Side-chain preferences of an antibody Fv modelled against a CENP-V/GFA domain

An aspartate stands on a loop near the amino terminus of the target, where both variable domains of the starting antibody meet it. The target is a CENP-V/GFA domain-containing protein from leotiomyceta, and the binder is an Fv of 227 residues. All structures and binding outcomes described here are predictions drawn from a modelled interface, not measurements.

Target sequence: MTEHGKCHCGQTEWEVKLEDKSHVLCHCNTCKQLGGGTYSLNQIVPKDNLKITKGKPNIYTYYGDSGKAVRCYFCPNCTSHVYHHQEIMGDKIVVRTVLLDSGKNFKPSAEIFGKDRFGWEKEVATTFDVMPPSPNDKSRL

Starting design: VH: QVQLVQSGAEVKKPGASVKVSCKASGYSFTFYSMNWVRQAPGQGLEWMGEIDLENGYTYYDEKFQGRVTMTRDTSISTAYMELSRLRSDDTAVYYCARSDSLTFSGFSYWGQGTTVTVSS VL: DIQMTQSPSFLSASVGDRVTITCRASQSVFYNLAWYQQKPEKAPKRLIYKADYLDSGVPSRFSGSGSGTEFTLTISSLQPEDFATYYCQQSSRHPITFGQGTKLEIK

Here is the predicted structure of the unmutated complex.
Amino acid sequence: MTEHGKCHCGQTEWEVKLEDKSHVLCHCNTCKQLGGGTYSLNQIVPKDNLKITKGKPNIYTYYGDSGKAVRCYFCPNCTSHVYHHQEIMGDKIVVRTVLLDSGKNFKPSAEIFGKDRFGWEKEVATTFDVMPPSPNDKSRL
Amino acid sequence: QVQLVQSGAEVKKPGASVKVSCKASGYSFTFYSMNWVRQAPGQGLEWMGEIDLENGYTYYDEKFQGRVTMTRDTSISTAYMELSRLRSDDTAVYYCARSDSLTFSGFSYWGQGTTVTVSS
Amino acid sequence: DIQMTQSPSFLSASVGDRVTITCRASQSVFYNLAWYQQKPEKAPKRLIYKADYLDSGVPSRFSGSGSGTEFTLTISSLQPEDFATYYCQQSSRHPITFGQGTKLEIK
Repeated sequence: MTEHGKCHCGQTEWEVKLEDKSHVLCHCNTCKQLGGGTYSLNQIVPKDNLKITKGKPNIYTYYGDSGKAVRCYFCPNCTSHVYHHQEIMGDKIVVRTVLLDSGKNFKPSAEIFGKDRFGWEKEVATTFDVMPPSPNDKSRL
Repeated sequence: QVQLVQSGAEVKKPGASVKVSCKASGYSFTFYSMNWVRQAPGQGLEWMGEIDLENGYTYYDEKFQGRVTMTRDTSISTAYMELSRLRSDDTAVYYCARSDSLTFSGFSYWGQGTTVTVSS
Repeated sequence: DIQMTQSPSFLSASVGDRVTITCRASQSVFYNLAWYQQKPEKAPKRLIYKADYLDSGVPSRFSGSGSGTEFTLTISSLQPEDFATYYCQQSSRHPITFGQGTKLEIK
């Protein structure tokens, strides 16, 4: 299915082909720092599933522990985060699903980096300490 | 258009092995997982295991651990399930079914099924 | 392992009836519950995912509800083509498990 997204100010718009109507919650510390919330709402999709239909995102680049780049694409005016690409993920991207037209109606599917979940938050989906498959997590689907 | 096409029916004797193939088309093969589900005559659906098609990592139901091997050949977009030391209660229709890794939405696409008959 | 229990195992109903099938999980599966329809000698077809999302091309007379451990599939006005066996399935944890099935017969 194809979903439409727009930034807060309306200067950046995109379309993304999704497999289903869900959010993956990511509790990692970088997601908290970039967004200022307690988690981010995402799906992992092939790079080619997303296209920018209006505007031109700006790019913030940082380097993970592997030394590989992570590129965050966001609206240059209002800072709404569209997606990021990690070089270690190859031809996959991580799309922020909260900004999609139907995103408010998506259900949680999984929680990743659950080791970093704030202690007052409840589980709303199957939780992994880092990512499935994980050497340290036997609850893998 | 997504399609999963399985190999043809098999008749086997107890103690033999069977290898069922599932050829995928219409999507990016390695982005997904492949599941194997069987159904004995007049019975319900029984999940056997899953293979991550990108890295080849497998997860088997305990019931089949040691008898089942799931593999894939990414160059021809084909998944395989091999069941060894067959017995008469392995007579069933065997299905391949595609799932996404992190959406947890079940199986949206299924192969047509492969009938495996185990008889002396 | 998460056990999935369907009720009833058999159901006989007339065209136009409202039909409800229930599915109970032995522990929480959150929203990770799908419903399948299977006709004789055919592969299962997914009807519902995430407990209540209707799959593409599935008639609107089908609906799902529930979360956690209790789920229902409802057919609001039964049609002749709806006789089949229905299965629920959790995908929250390995091993993936199905309910035992509900055979729906049309009078």

Numbering is sequential along each chain and follows no antibody scheme. Binder residues carry the prefix VH or VL, and numbered residues without a prefix belong to the target. At the outset the aspartate, Asp20, lies against CDR-H3 and the VL framework. CDR-L1 and CDR-L2 cover the target loop around Lys107 and the stretch from Glu123 to Thr126, while CDR-H1 and CDR-H2 reach Ile44, Lys92 and Pro133.

The first design has glycine in place of VL Tyr53, a CDR-L2 residue that rests against Lys21 and Lys107 and hydrogen-bonds to the backbone of Lys21, Asn105 and Lys107. With glycine there, the Fv is predicted to bind about as well as the starting design, which is retained. The position loses steady contact with the target, while VH Ser105 settles against Asp20 and VL Tyr49 against Lys21. These gains may compensate, or the tyrosine may contribute little on balance.

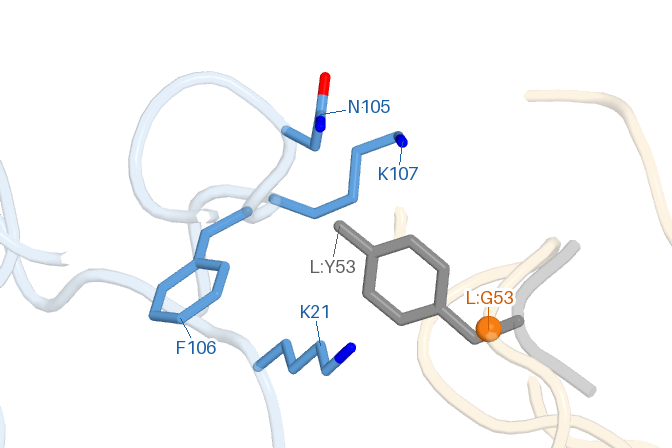
Glycine in place of VL Tyr53, with the old side chain in gray, the new residue in orange and target Lys21, Asn105, Phe106 and Lys107 in blue. In every panel, a dashed line is a polar contact in that particular model; some don't hold up in repeat predictions, and the text doesn't count them.

Lysine in place of VL His94 alters a CDR-L3 residue that only grazes Leu141. The predicted effect is to leave binding as it was, and the histidine stays. The lysine finds no lasting partner, and VL Tyr53 loses its hydrogen bond to the Lys21 backbone. The position is probably too peripheral in this design to matter much.

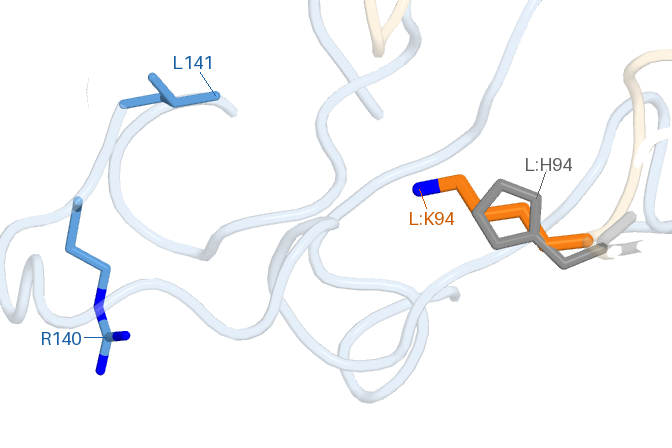
Lysine in place of VL His94, shown with target Arg140 and Leu141.

In CDR-H3, isoleucine in place of VH Ser105 replaces a side chain that hydrogen-bonds to Asp20. Carrying this substitution, the Fv is expected to be a weaker binder than the starting design, so serine is kept. Isoleucine lies against Asp20 without the bond, although VL Asn32 gains one to Thr126. Setting a hydrocarbon beside a carboxylate likely shields the charge from water and offers it nothing in return.

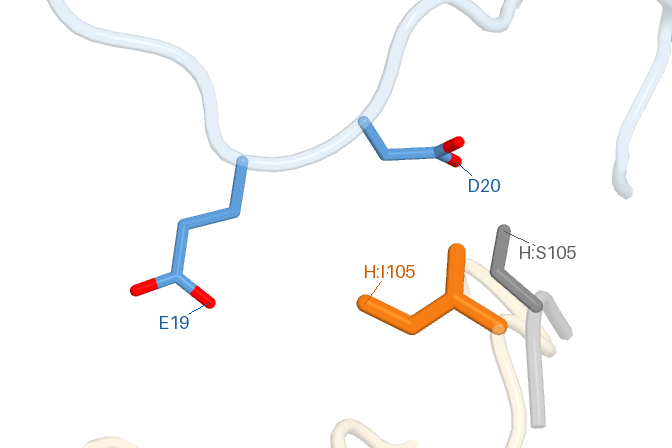
Isoleucine in place of VH Ser105, shown with target Glu19 and Asp20.

Phenylalanine in place of VL Tyr53 removes only the hydroxyl from the residue that touches Lys21, Asn105 and Lys107. Against the target, this form is predicted to perform better than the starting design, and it becomes the best design so far. The ring still rests on both lysines, the tyrosine's hydrogen bonds are gone, and VL Lys50 gains a backbone hydrogen bond to Lys107. One reading, which also fits the glycine result, is that the ring helps while the confined hydroxyl costs about as much as the ring provides.

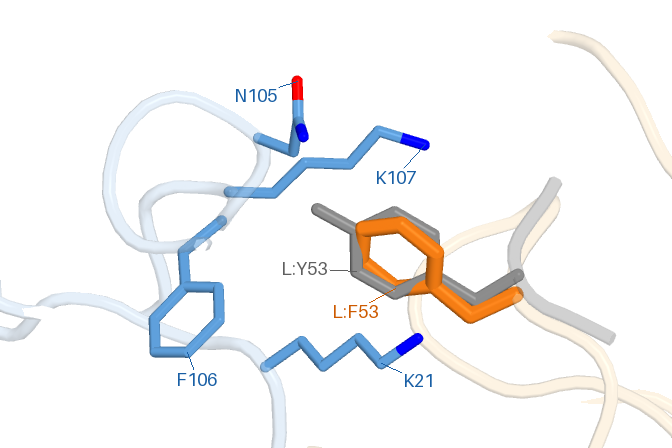
Phenylalanine in place of VL Tyr53, shown with target Lys21, Asn105, Phe106 and Lys107.

On that background, leucine in place of VL Ser92 changes a CDR-L3 residue that hydrogen-bonds to Thr126. For this variant the modelled interface binds far worse, and the substitution is dropped. The Fv cannot be placed on the target with confidence, so no new contacts can be described. Leucine has no hydroxyl and may be too bulky for the space beside Thr126, but this remains conjecture.

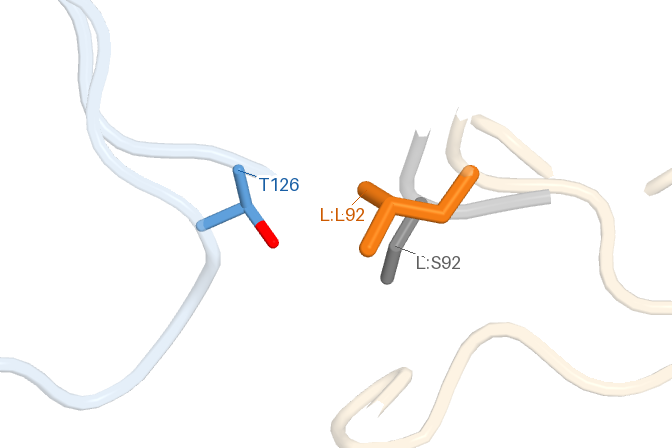
Leucine in place of VL Ser92, shown with target Thr126.

Asparagine in place of VH Ser105 puts a larger polar group where serine bonds to Asp20. With asparagine present, the Fv is predicted to bind far worse than the best design so far, and serine remains. Yet the asparagine keeps a hydrogen bond to Asp20 and presses against it, and VH Tyr59 gains contact with Pro133. These contacts do not explain the loss. Taken with the isoleucine result, it suggests that the position needs a small residue and that polarity alone is insufficient.

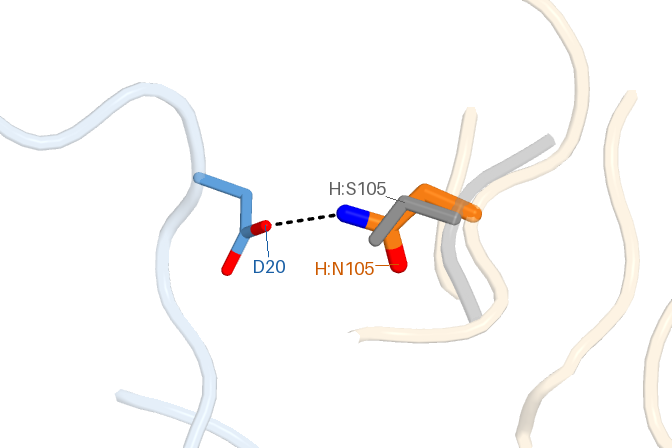
Asparagine in place of VH Ser105, shown with target Asp20.

Further along CDR-H3, lysine in place of VH Ser108 changes a residue that has no stable contact with the target. What this substitution does is improve predicted binding, and it joins VL Phe53 in the best design so far. The lysine makes no stable contact either, so the cause is not evident. Longer-range attraction to the acidic Glu19 and Asp20 is possible, as is an effect on the shape of CDR-H3.

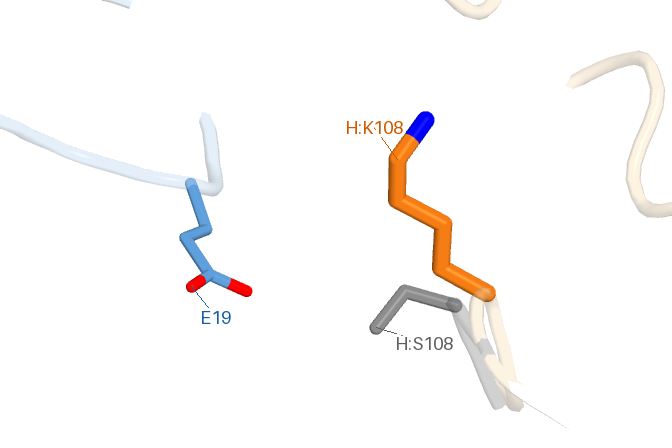
Lysine in place of VH Ser108, shown with target Glu19.

In CDR-H2, tyrosine in place of VH Asp52 exchanges an acid that just brushes Ser134 for an aromatic ring. Carrying it, the Fv is expected to bind much like the best design so far, which stands. The ring lies against Pro133, VH Tyr32 gains packing against Glu19, and VH Thr103 bonds to Asp20. Aromatic rings often pair well with proline, but here the added contact seems to bring no net benefit.

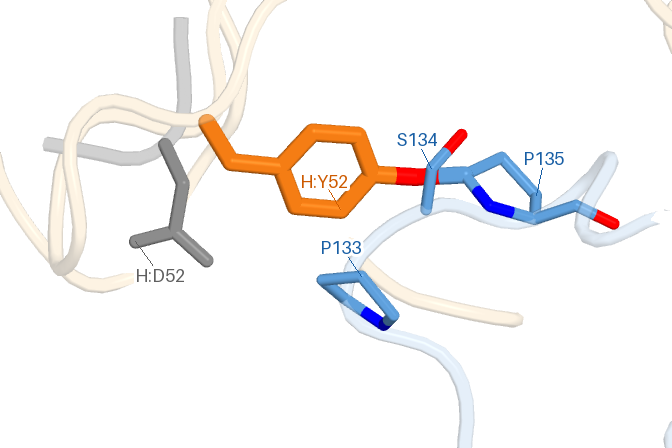
Tyrosine in place of VH Asp52, shown with target Pro133, Ser134 and Pro135.

Glutamine in place of VH Asp52 brings a neutral amide to the same marginal contact with Ser134. In the prediction this form performs on a par with the best design so far, and it is not adopted. Glutamine only skims Pro133 and Ser134, and VH Thr103 again bonds to Asp20. Since an acid, an amide and a ring fare alike, the position appears permissive.

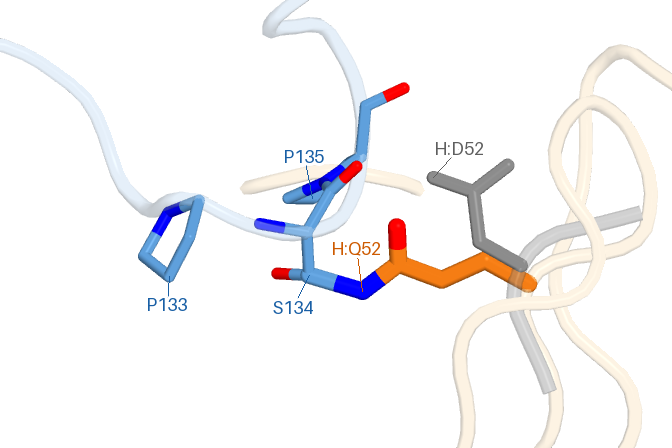
Glutamine in place of VH Asp52, shown with target Pro133, Ser134 and Pro135.

Isoleucine in place of VH Ser105 now recurs alongside VL Phe53 and VH Lys108, again replacing a hydrogen-bond partner of Asp20. For this variant, computed binding is far worse than for the best design so far, and serine is retained. As before, isoleucine touches the aspartate without bonding to it. A penalty on both backgrounds supports the inference that a bulky nonpolar group is poorly matched to this spot.

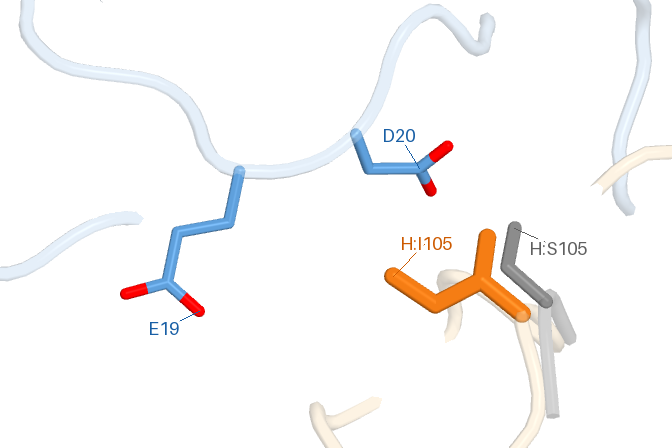
Isoleucine in place of VH Ser105, drawn with target Glu19 and Asp20.

Tryptophan in place of VH Phe104 enlarges a CDR-H3 ring that sits against Ala110 and Phe128. With the larger ring, the Fv is predicted to bind worse, and the substitution is set aside. Tryptophan keeps Phe128 but touches Ser109 instead of Ala110, while VH Leu102 gains contact with Ile44. The indole may be too large to seat well in this largely nonpolar patch.

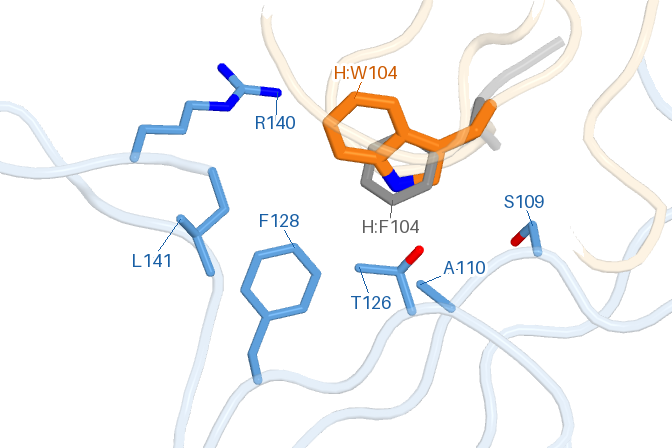
Tryptophan in place of VH Phe104, shown with target Ser109, Ala110, Thr126 and Phe128.

Methionine in place of VH Tyr57 puts a flexible chain where a CDR-H2 ring leans on Pro133. Its computed effect is to leave binding essentially unchanged, so tyrosine stays. Methionine makes only glancing contact with the proline, which suggests that close packing from this position contributes little.

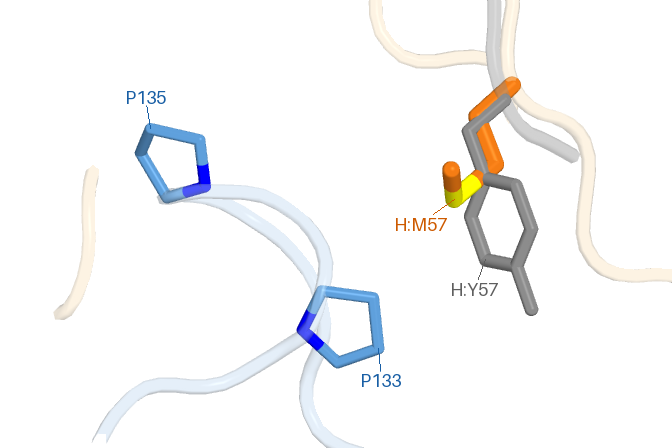
Methionine in place of VH Tyr57, shown with target Pro133 and Pro135.

In CDR-L1, valine in place of VL Phe30 shortens a side chain that lies across Glu123, Val124, Ala125 and Thr126. Carrying valine, the Fv is expected to be a far weaker binder than the best design so far, and phenylalanine is kept. Valine reaches only Ala125, and VL Asn32 loses its hydrogen bond to the Ser109 backbone. Hydrophobic character alone is apparently not enough: the broad ring probably both covers this target loop and steadies its own neighbours.

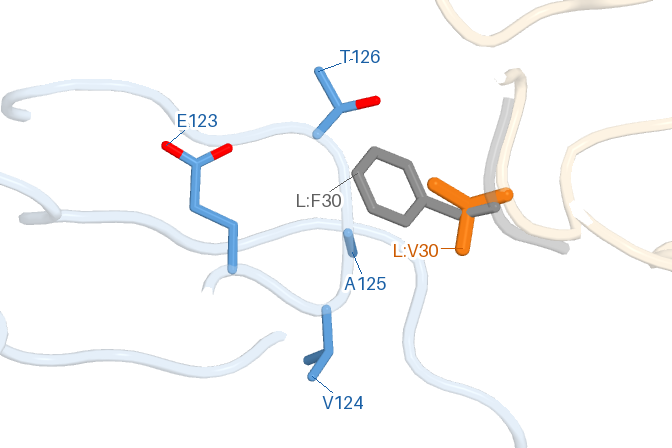
Valine in place of VL Phe30, shown with target Glu123, Val124, Ala125 and Thr126.

Tyrosine in place of VL Asn32 enlarges the CDR-L1 residue that bonds to the Ser109 backbone. Against the target, this form is predicted to perform far worse than the best design so far, and it is not carried forward. The tyrosine itself is well connected, lying against Ser109 and Thr126 and bonding to both backbones and to the Thr126 side chain. VL Tyr31 also gains a bond to the Pro108 backbone, and VL Lys50 a salt bridge to Asp20. However, VL Phe30 loses Glu123 and Val124, and VL Ser92 loses its bond to Thr126. The new ring seems to displace interactions worth more than those it creates.

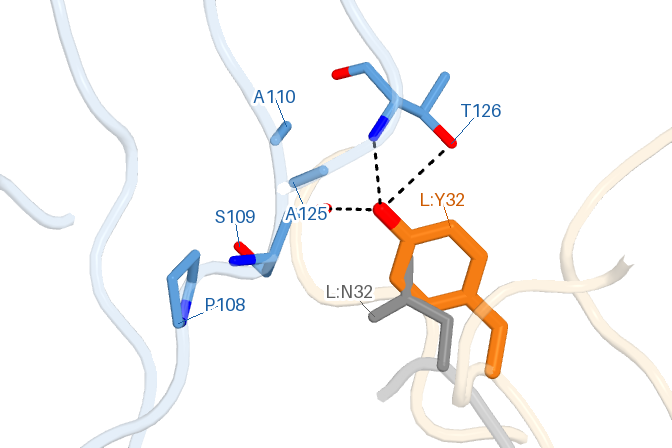
Tyrosine in place of VL Asn32, shown with target Pro108, Ser109, Ala110, Ala125 and Thr126.

Tyrosine in place of VH Glu54 removes the CDR-H2 charge that forms a salt bridge with Lys92. For this variant the modelled interface binds about the same, and glutamate remains. The tyrosine has no persistent target contact, while VH Tyr32 gains packing against Glu19 and VH Thr103 a bond to Asp20. These may offset the loss, or the salt bridge may be worth little, as is common for ion pairs open to water.

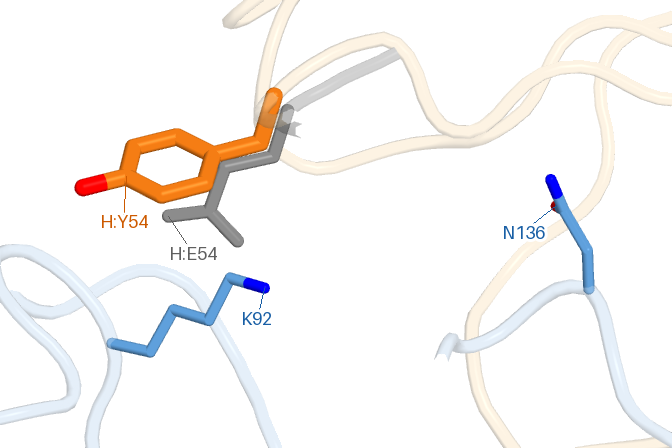
Tyrosine in place of VH Glu54, shown with target Lys92 and Asn136.

Isoleucine in place of VH Phe104 sets a β-branched aliphatic side chain where the ring meets Ala110 and Phe128. With it, the Fv is predicted to bind worse, and the best design so far is unchanged. Isoleucine touches Ser109 and Phe128, and the Fv shifts on the target. VH Thr103 gains hydrogen bonding to Arg140, and VL Asn32 to Thr126, but VH Phe31 leaves Pro46, and the salt bridges from VH Glu54 to Lys92 and VH Arg98 to Glu19 break. Branching next to the backbone may force CDR-H3 to sit differently.

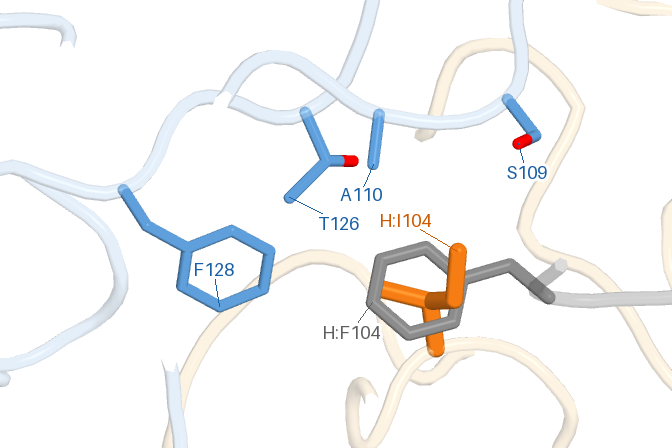
Isoleucine in place of VH Phe104, shown with target Ser109, Ala110, Thr126 and Phe128.

Leucine in place of VH Phe104 replaces the same ring, beside Ala110 and Phe128, with a side chain that branches one carbon further out. Its predicted effect is to strengthen binding, and it is carried forward. Leucine rests against Thr126, VH Thr103 bonds to Asp20 and touches Ser22, and VL Asn32 bonds to Thr126. Because leucine and isoleucine are isomers, shape is the likely distinction. Leucine may let its neighbours settle onto the target by avoiding both aromatic bulk and β-branching.

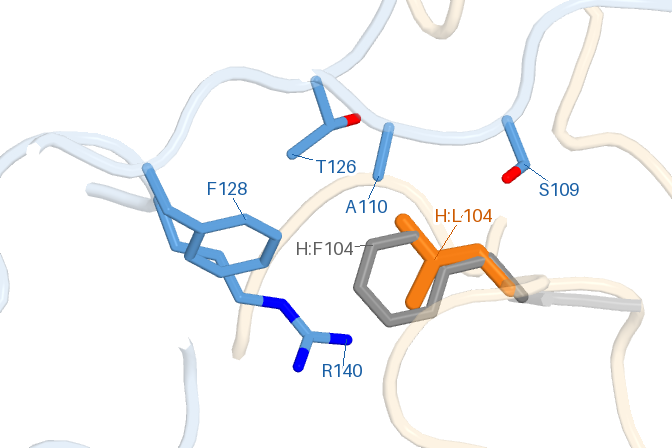
Leucine in place of VH Phe104, shown with target Ser109, Ala110, Thr126, Phe128 and Arg140.

The best design overall therefore combines phenylalanine in place of VL Tyr53, lysine in place of VH Ser108 and leucine in place of VH Phe104. It is predicted to bind far better than the starting design, and its interface is modelled with confidence.

Final design: VH: QVQLVQSGAEVKKPGASVKVSCKASGYSFTFYSMNWVRQAPGQGLEWMGEIDLENGYTYYDEKFQGRVTMTRDTSISTAYMELSRLRSDDTAVYYCARSDSLTLSGFKYWGQGTTVTVSS VL: DIQMTQSPSFLSASVGDRVTITCRASQSVFYNLAWYQQKPEKAPKRLIYKADFLDSGVPSRFSGSGSGTEFTLTISSLQPEDFATYYCQQSSRHPITFGQGTKLEIK

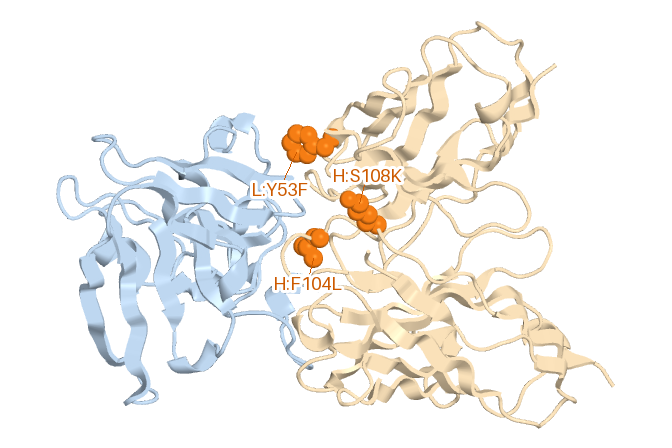
The whole final complex, with the target in pale blue, the binder in pale orange and the side chains that differ from the start as orange spheres.

Taken together, the predictions favor a close fit in two regions, around Asp20 and across the surface formed by Ser109 and Glu123 to Thr126. At Asp20 they favor a small hydrogen-bond donor, VH Ser105, accompanied by VH Thr103. On the second surface they favor the broad ring of VL Phe30, the compact polar side chains of VL Asn32 and VL Ser92, and the medium-sized nonpolar VH Leu104. Against Lys21 and Lys107 they prefer a ring without a hydroxyl, VL Phe53. They also prefer VH Lys108, although no direct contact accounts for it.

The changes to avoid, on the same computed evidence, are added bulk at VH position 105 or VL positions 32 and 92, a short side chain at VL position 30, and a very large or β-branched one at VH position 104. VH positions 52, 54 and 57 and VL position 94 tolerate the substitutions tried but gain nothing clear from them. Extra contacts alone are a poor guide to predicted binding at this site, where the favored side chains appear to be those that fit while leaving their neighbours' interactions intact.